Scientist: How does a binder grip a surface where exposed hydrophobic side chains lie among charges of both signs? That is the problem at this site on a PilZ domain protein from Desulfuromonadia.

The target sequence is MSADGSEYGRYFEQLQKVNLTVRLGDTGSFDGTAAITSLKGSLAWLELFGAEQPPPNTLSEGAEVSVSVWTGGALCRCDGRVETLRDDRQFAIRLVGRVRELQRREYFRLDVSIPFSYELLAGVSPEEAQERWLHERMDSWRSPAMVQEGSSWRVVDWNGRDIPSARANLSGGGMRFRVSEDVASGTLMLVSLFLPHPQPRVICVLAEALRCAEITLTLQAGTHYSLSMRFITISDKDREAVISYLFSEQRRELMSKSDRFQIGGRR

The starting design, a helical minibinder of 80 residues, is MSRSEFDRVLAEFRAEMGSVFERIRSGSDLKDAIRRLRELREEIREVADEFREEFGEFLDDLEEDIEDVFLLYLRALRRR

Modelled complex:
Amino acid sequence: MSADGSEYGRYFEQLQKVNLTVRLGDTGSFDGTAAITSLKGSLAWLELFGAEQPPPNTLSEGAEVSVSVWTGGALCRCDGRVETLRDDRQFAIRLVGRVRELQRREYFRLDVSIPFSYELLAGVSPEEAQERWLHERMDSWRSPAMVQEGSSWRVVDWNGRDIPSARANLSGGGMRFRVSEDVASGTLMLVSLFLPHPQPRVICVLAEALRCAEITLTLQAGTHYSLSMRFITISDKDREAVISYLFSEQRRELMSKSDRFQIGGRR
Amino acid sequence: MSRSEFDRVLAEFRAEMGSVFERIRSGSDLKDAIRRLRELREEIREVADEFREEFGEFLDDLEEDIEDVFLLYLRALRRR
Repeated sequence: MSADGSEYGRYFEQLQKVNLTVRLGDTGSFDGTAAITSLKGSLAWLELFGAEQPPPNTLSEGAEVSVSVWTGGALCRCDGRVETLRDDRQFAIRLVGRVRELQRREYFRLDVSIPFSYELLAGVSPEEAQERWLHERMDSWRSPAMVQEGSSWRVVDWNGRDIPSARANLSGGGMRFRVSEDVASGTLMLVSLFLPHPQPRVICVLAEALRCAEITLTLQAGTHYSLSMRFITISDKDREAVISYLFSEQRRELMSKSDRFQIGGRR
Repeated sequence: MSRSEFDRVLAEFRAEMGSVFERIRSGSDLKDAIRRLRELREEIREVADEFREEFGEFLDDLEEDIEDVFLLYLRALRRR
């Protein structure tokens, strides 16, 4: 039994990037990325991103398609068929059957000390926030100048600012750090993360506040909060860089502890 | 191709992508902006096909950025 249109809207939305596979007869397939330009019930209009297109005259009405997207931490896929062709880049597919969850991605977390900064986007619509994120990404193509200070790093002269390292709990999907202000759940923010290795790199993230809990520190003056957030927009390459950095940092921490116990504490 | 030559090519791609981004964000000449974006992607693909083994990760990064600029264009069209 095919799912009704309300089920498809739980997984897919307009202006979303998706991965697409289209069967081109018996011997071939086309793989690409596309945007959903309209989703109404089971009918999704797509526009292909890539320079590559299906070979001329190989895309036909009735062609089998498969659409997949990462959403809610899971890789979800749905089958369908090409229903209408507008041109080589624009066509509609009719989604068929259930959306299947093929795998779920969980991100390990690690306490790190890295330079980062954030900007709260109070009162900004999600669409404006995405445009702000892309603007920051367009401005951050260059490598940051980073200086090592003992076991810490500092960013030098990034848009006129020096950014010292601070403690954070970091994963490929979210972050937690201390702030001096109460941040309401759902508040959007831009975060810049500066990874020092394997080479200096800026990671631009659009995030959403999940929790902001007051904490009391007996040895420090002032009010402090623990702010947790999830990443809602981060490029695939930047997410891979974060994950790779965390694995590298975890290994480095384990080697450092092992070396210290072997040299100074073998008893 | 030498690494310094690639760095110049990469910088040119990023500069032009930035120009297209600003035209789309401001709503200026959307038809020409999207035409140029598609041309730029083809130019990047040609470099990628020739030098994928040497510089593939940088070229993949550019292609992802182009996809995000394309989404901005789609949003600009819906606002019309």

Colleague: It has to cover the greasy patches while accommodating the charges. All structures and binding effects we discuss are inferred by computation, not observed.

Scientist: What happens with methionine 17 to glutamine, in the binder's first helix?

Colleague: That candidate is a far poorer predicted binder. Met17 rests against the target's Met138, whereas the glutamine version cannot be placed reliably. A polar amide is probably a poor substitute for a greasy thioether there.

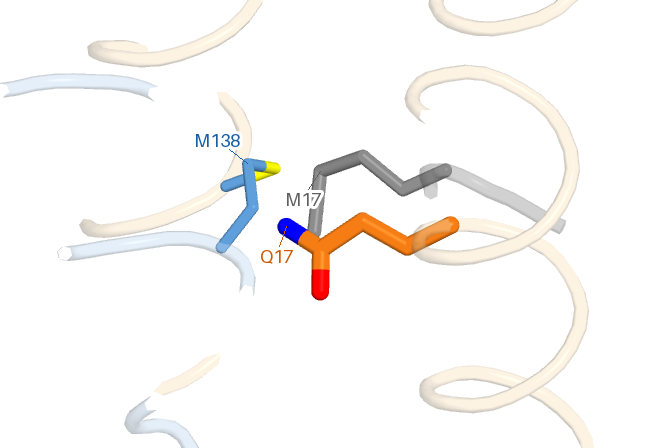
Methionine 17 to glutamine, overlaid on the earlier pose near target Met138, with the old side chain gray, the new one orange and target residues blue. Dashes in these pictures mark polar contacts in a single prediction; the description keeps to bonds found in a majority of the models.

Scientist: And valine 69 to phenylalanine, in the second helix?

Colleague: It is predicted to destabilize the complex. Val69 only grazes the target's Leu134 and Met138. A ring may be too bulky for that space, though no dependable structure emerges to confirm it.

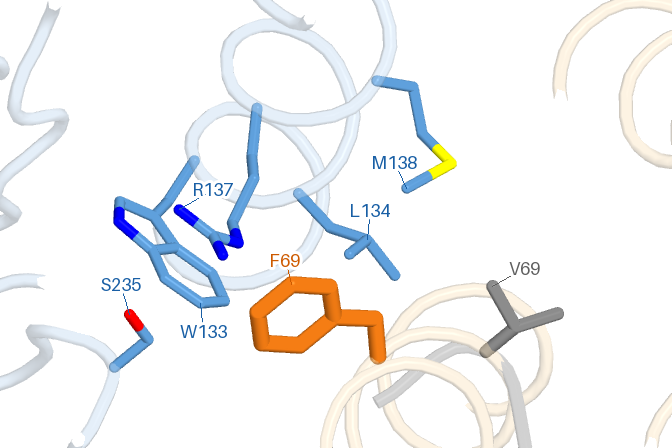
Valine 69 to phenylalanine, overlaid on the earlier pose near target Trp133, Leu134, Arg137 and Met138.

Scientist: What about arginine 79 to tyrosine, near the binder's C-terminus?

Colleague: The result is a much poorer predicted binder. Arg79 forms a salt bridge with the target's Glu131, which neutral tyrosine cannot do. That loss is a plausible cause, but the new pose is uncertain.

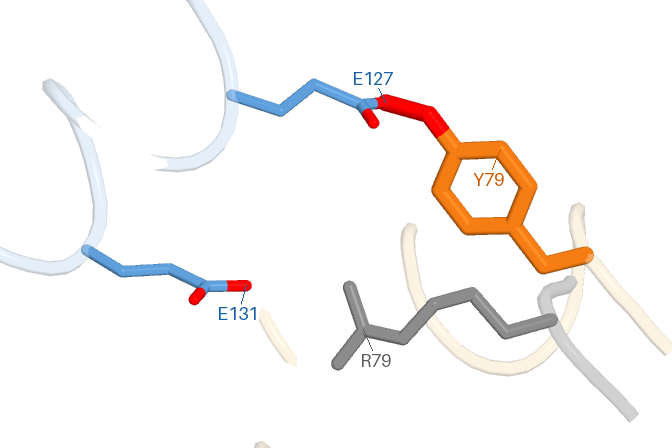
Arginine 79 to tyrosine, with target Glu127 and Glu131.

Scientist: How does phenylalanine 21 to histidine, in the first helix, fare?

Colleague: It is predicted to destabilize the complex greatly. Phe21 lies against Leu134, His135 and Met138 on a target helix. The histidine candidate has no trustworthy placement; its smaller, more polar ring presumably suits this largely hydrophobic patch less well.

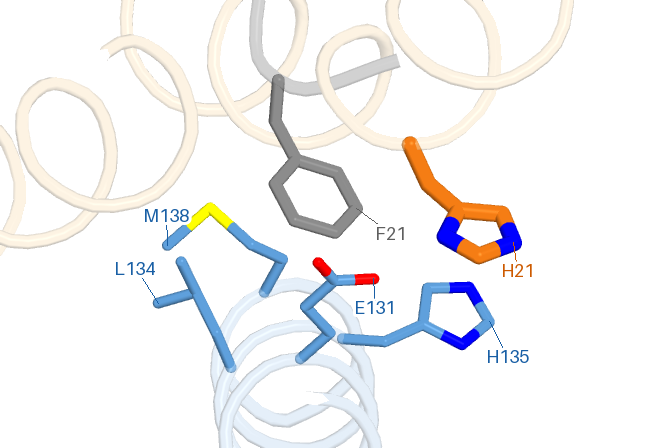
Phenylalanine 21 to histidine, overlaid on the earlier pose near target Leu134, His135 and Met138.

Scientist: And phenylalanine 21 to valine?

Colleague: That is a poorer predicted binder than the current lead, still the starting design. Valine is hydrophobic but short, so it may fail to span the patch the ring covers. Its own contacts are unresolved.

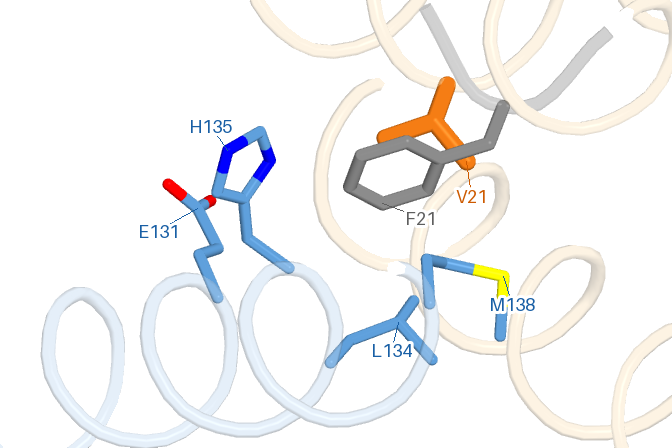
Phenylalanine 21 to valine, with target Leu134, His135 and Met138.

Scientist: What does leucine 74 to phenylalanine do in the second helix?

Colleague: The edit is predicted to destabilize the complex. Leu74 touches the target's Leu15 and Thr37, while Phe74 instead meets Ala35, Glu47 and Phe49. The binder's Phe70 also loses contact with target Glu47, suggesting that the new ring disturbs its neighbour's packing.

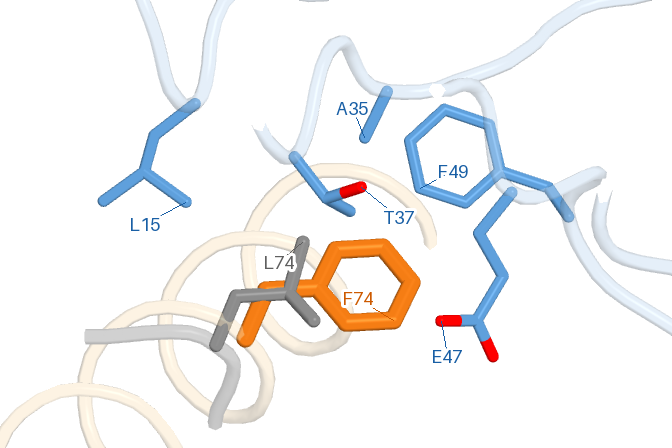
Leucine 74 to phenylalanine, with target Leu15, Ala35, Thr37, Glu47 and Phe49.

Scientist: Suppose the edit is phenylalanine 21 to tryptophan?

Colleague: Then the candidate is a far poorer predicted binder. No convincing arrangement replaces phenylalanine's contacts with the target helix. Tryptophan's double ring may be too large, so being aromatic seems insufficient here.

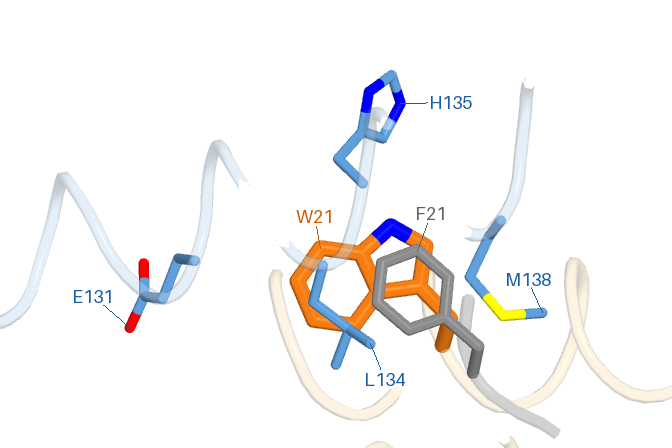
Phenylalanine 21 to tryptophan, with target Leu134, His135 and Met138.

Scientist: How about arginine 79 to histidine?

Colleague: It is predicted to destabilize the complex severely. Histidine is shorter and mostly uncharged, and its position cannot be pinned down. As with tyrosine, the likely cost is the salt bridge to target Glu131.

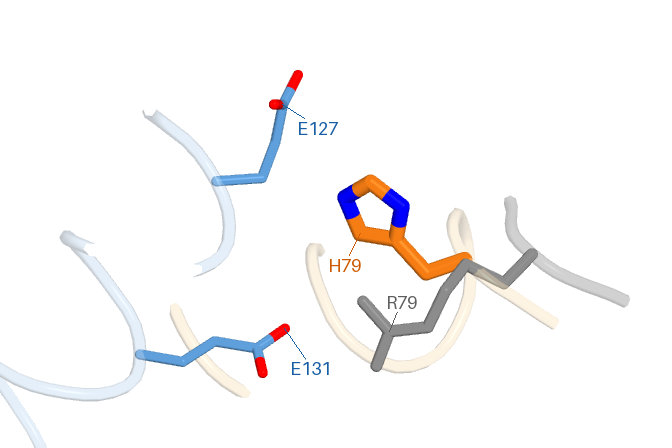
Arginine 79 to histidine, overlaid on the earlier pose near target Glu127 and Glu131.

Scientist: And next door, arginine 78 to glutamate?

Colleague: This gives a much poorer predicted binder. Arg78 hydrogen bonds to the target's Gln14 and leans on Leu15. The shorter, negative glutamate may preserve neither interaction, although the modelled complex is too uncertain to tell.

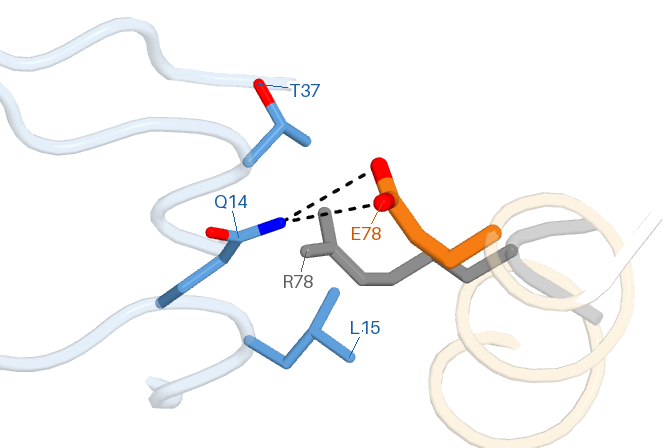
Arginine 78 to glutamate, with target Gln14, Leu15 and Thr37.

Scientist: What comes of glycine 18 to lysine, in the first helix?

Colleague: It is a better predicted binder and becomes the current lead. Gly18 has no consistent contact with the target, whereas Lys18 forms a salt bridge with the target's Asp139. The gain probably comes from adding a charge pair without sacrificing an existing side chain.

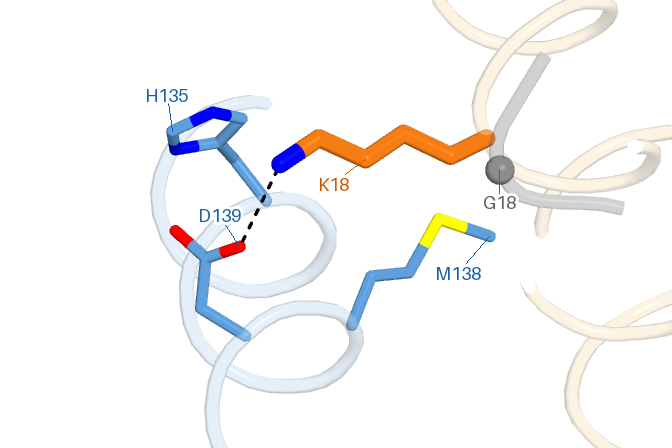
Glycine 18 to lysine, with target His135, Met138 and Asp139.

Scientist: With Lys18 carried forward, what about phenylalanine 21 to leucine?

Colleague: That is predicted to destabilize the complex strongly. Leu21 still touches target Leu134 and His135 but misses Met138. Elsewhere, binder Arg25 gains a salt bridge to target Glu131, and binder Asp61 stops packing against target Lys237. Taken together, the replacements suggest that phenylalanine's particular size and flat, nonpolar shape matter, though the contacts don't explain valine's milder penalty.

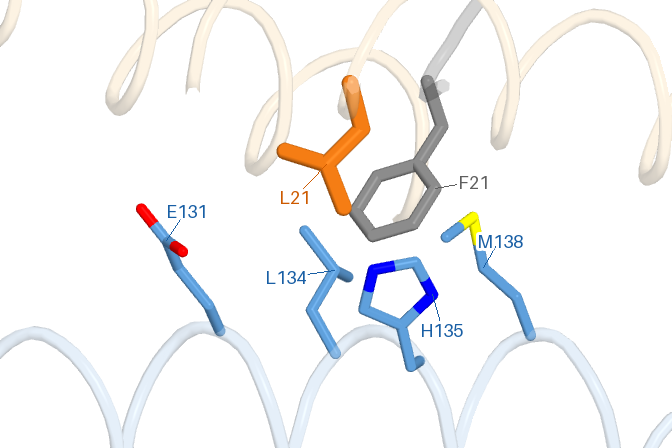
Phenylalanine 21 to leucine, with target Glu131, Leu134, His135 and Met138.

Scientist: How does leucine 71 to threonine, in the second helix, compare?

Colleague: It is a far poorer predicted binder than the current lead. Leu71 sits against Leu15 and Lys17 on a target strand. Small, polar threonine probably covers their hydrocarbon portions less well, but there is no reliable pose to inspect.

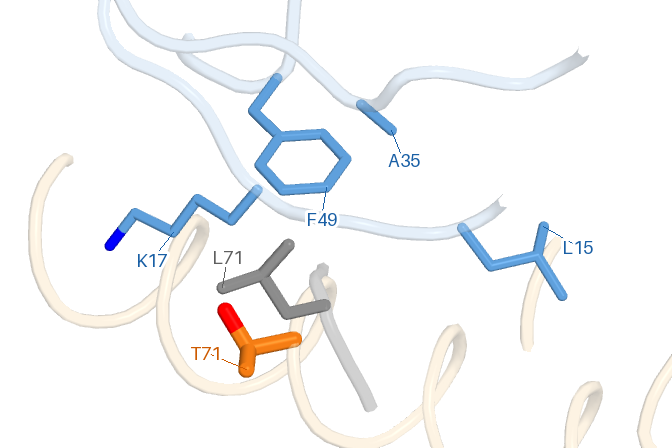
Leucine 71 to threonine, with target Leu15, Lys17, Ala35 and Phe49.

Scientist: And arginine 38 to glutamine, earlier in that helix?

Colleague: The prediction is that it destabilizes the complex. Arg38 makes a salt bridge with target Glu47 and lies against target Arg89 despite their like charges. Gln38 merely brushes Arg89. Any relief from repulsion apparently fails to repay the lost bridge and packing.

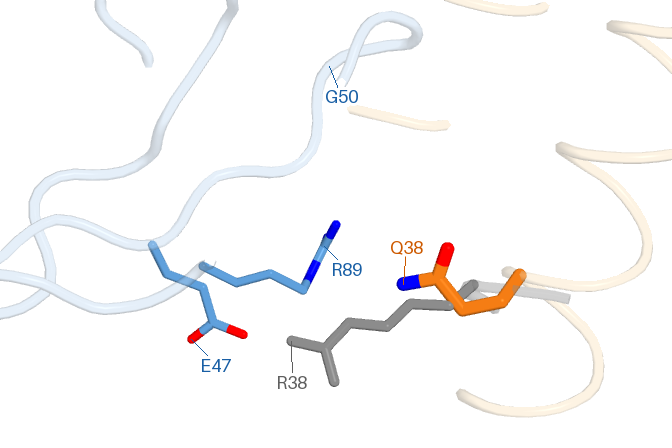
Arginine 38 to glutamine, with target Glu47, Gly50 and Arg89.

Scientist: What of methionine 17 to histidine?

Colleague: A much poorer predicted binder results. In the current lead, Met17 nestles against target Met138 and Trp141; with histidine, the binding geometry is unclear. Both histidine and glutamine bring polarity to a spot that seems to prefer a flexible, nonpolar chain.

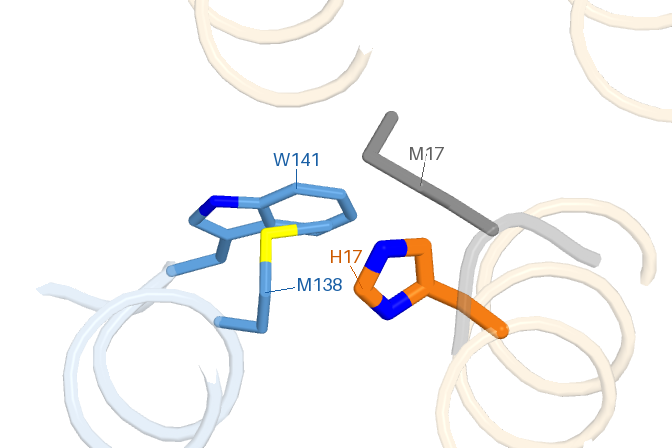
Methionine 17 to histidine, with target Met138 and Trp141.

Scientist: And arginine 14 to tyrosine, in the first helix?

Colleague: It is predicted to stabilize the complex greatly, and the edit is kept. Arg14 contacts target Trp141, while Tyr14 contacts both Trp141 and Met138. The binder's Leu10 and Ala11 now also meet Trp141, and its Phe21 reaches target Glu131. In exchange, binder Arg38 loses its bridge to target Glu47 and its packing against Arg89, and binder Asp61 no longer rests on target Lys237. The broader hydrophobic cluster plausibly outweighs those losses.

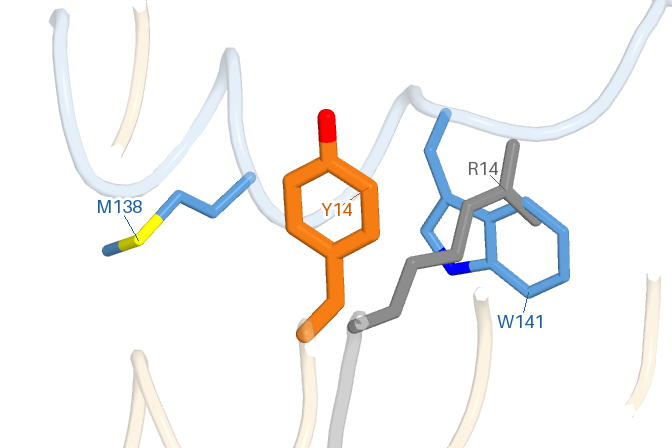
Arginine 14 to tyrosine, with target Met138 and Trp141.

Scientist: Which design is best overall?

Colleague: The one combining glycine 18 to lysine with arginine 14 to tyrosine. It is a far better predicted binder than the start, with a confidently modelled interface.

Its sequence is MSRSEFDRVLAEFYAEMKSVFERIRSGSDLKDAIRRLRELREEIREVADEFREEFGEFLDDLEEDIEDVFLLYLRALRRR

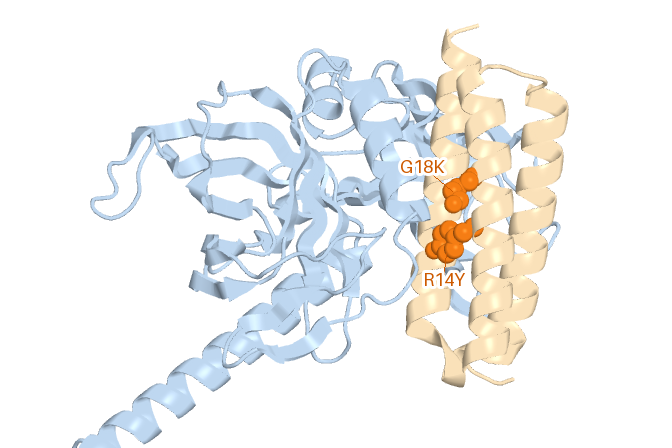
The final complex, with the target pale blue, the binder pale orange and the edited side chains, Tyr14 and Lys18, as orange spheres.

Scientist: So what does this target want from a binder?

Colleague: On the binder's first helix, the predictions favor hydrophobic cover for the target's Leu134, Met138 and Trp141, with tyrosine at 14 and phenylalanine at 21. Beside them, a positive side chain at 18 pairs with target Asp139. Methionine is preferred at 17, although it is not among the final design's steady contacts.

On the second helix, they favor leucine at 71 against target Lys17 and Phe49, arginine at 78 against target Leu15, and arginine at 79 facing target Glu127 and Glu131. The binder's Asp60, Asp61, Asp65, Glu67 and Asp68 also form modelled salt bridges with the target's Lys17, Arg137, Arg201 and Lys237, though no edit tests them.

The predictions argue against polar replacements at binder positions 17 and 71, bulky rings at 69 and 74, resizing Phe21, and giving up the arginines at 78 and 79. Arginine is also preferred to glutamine at 38, but that comparison applies to the design without Tyr14.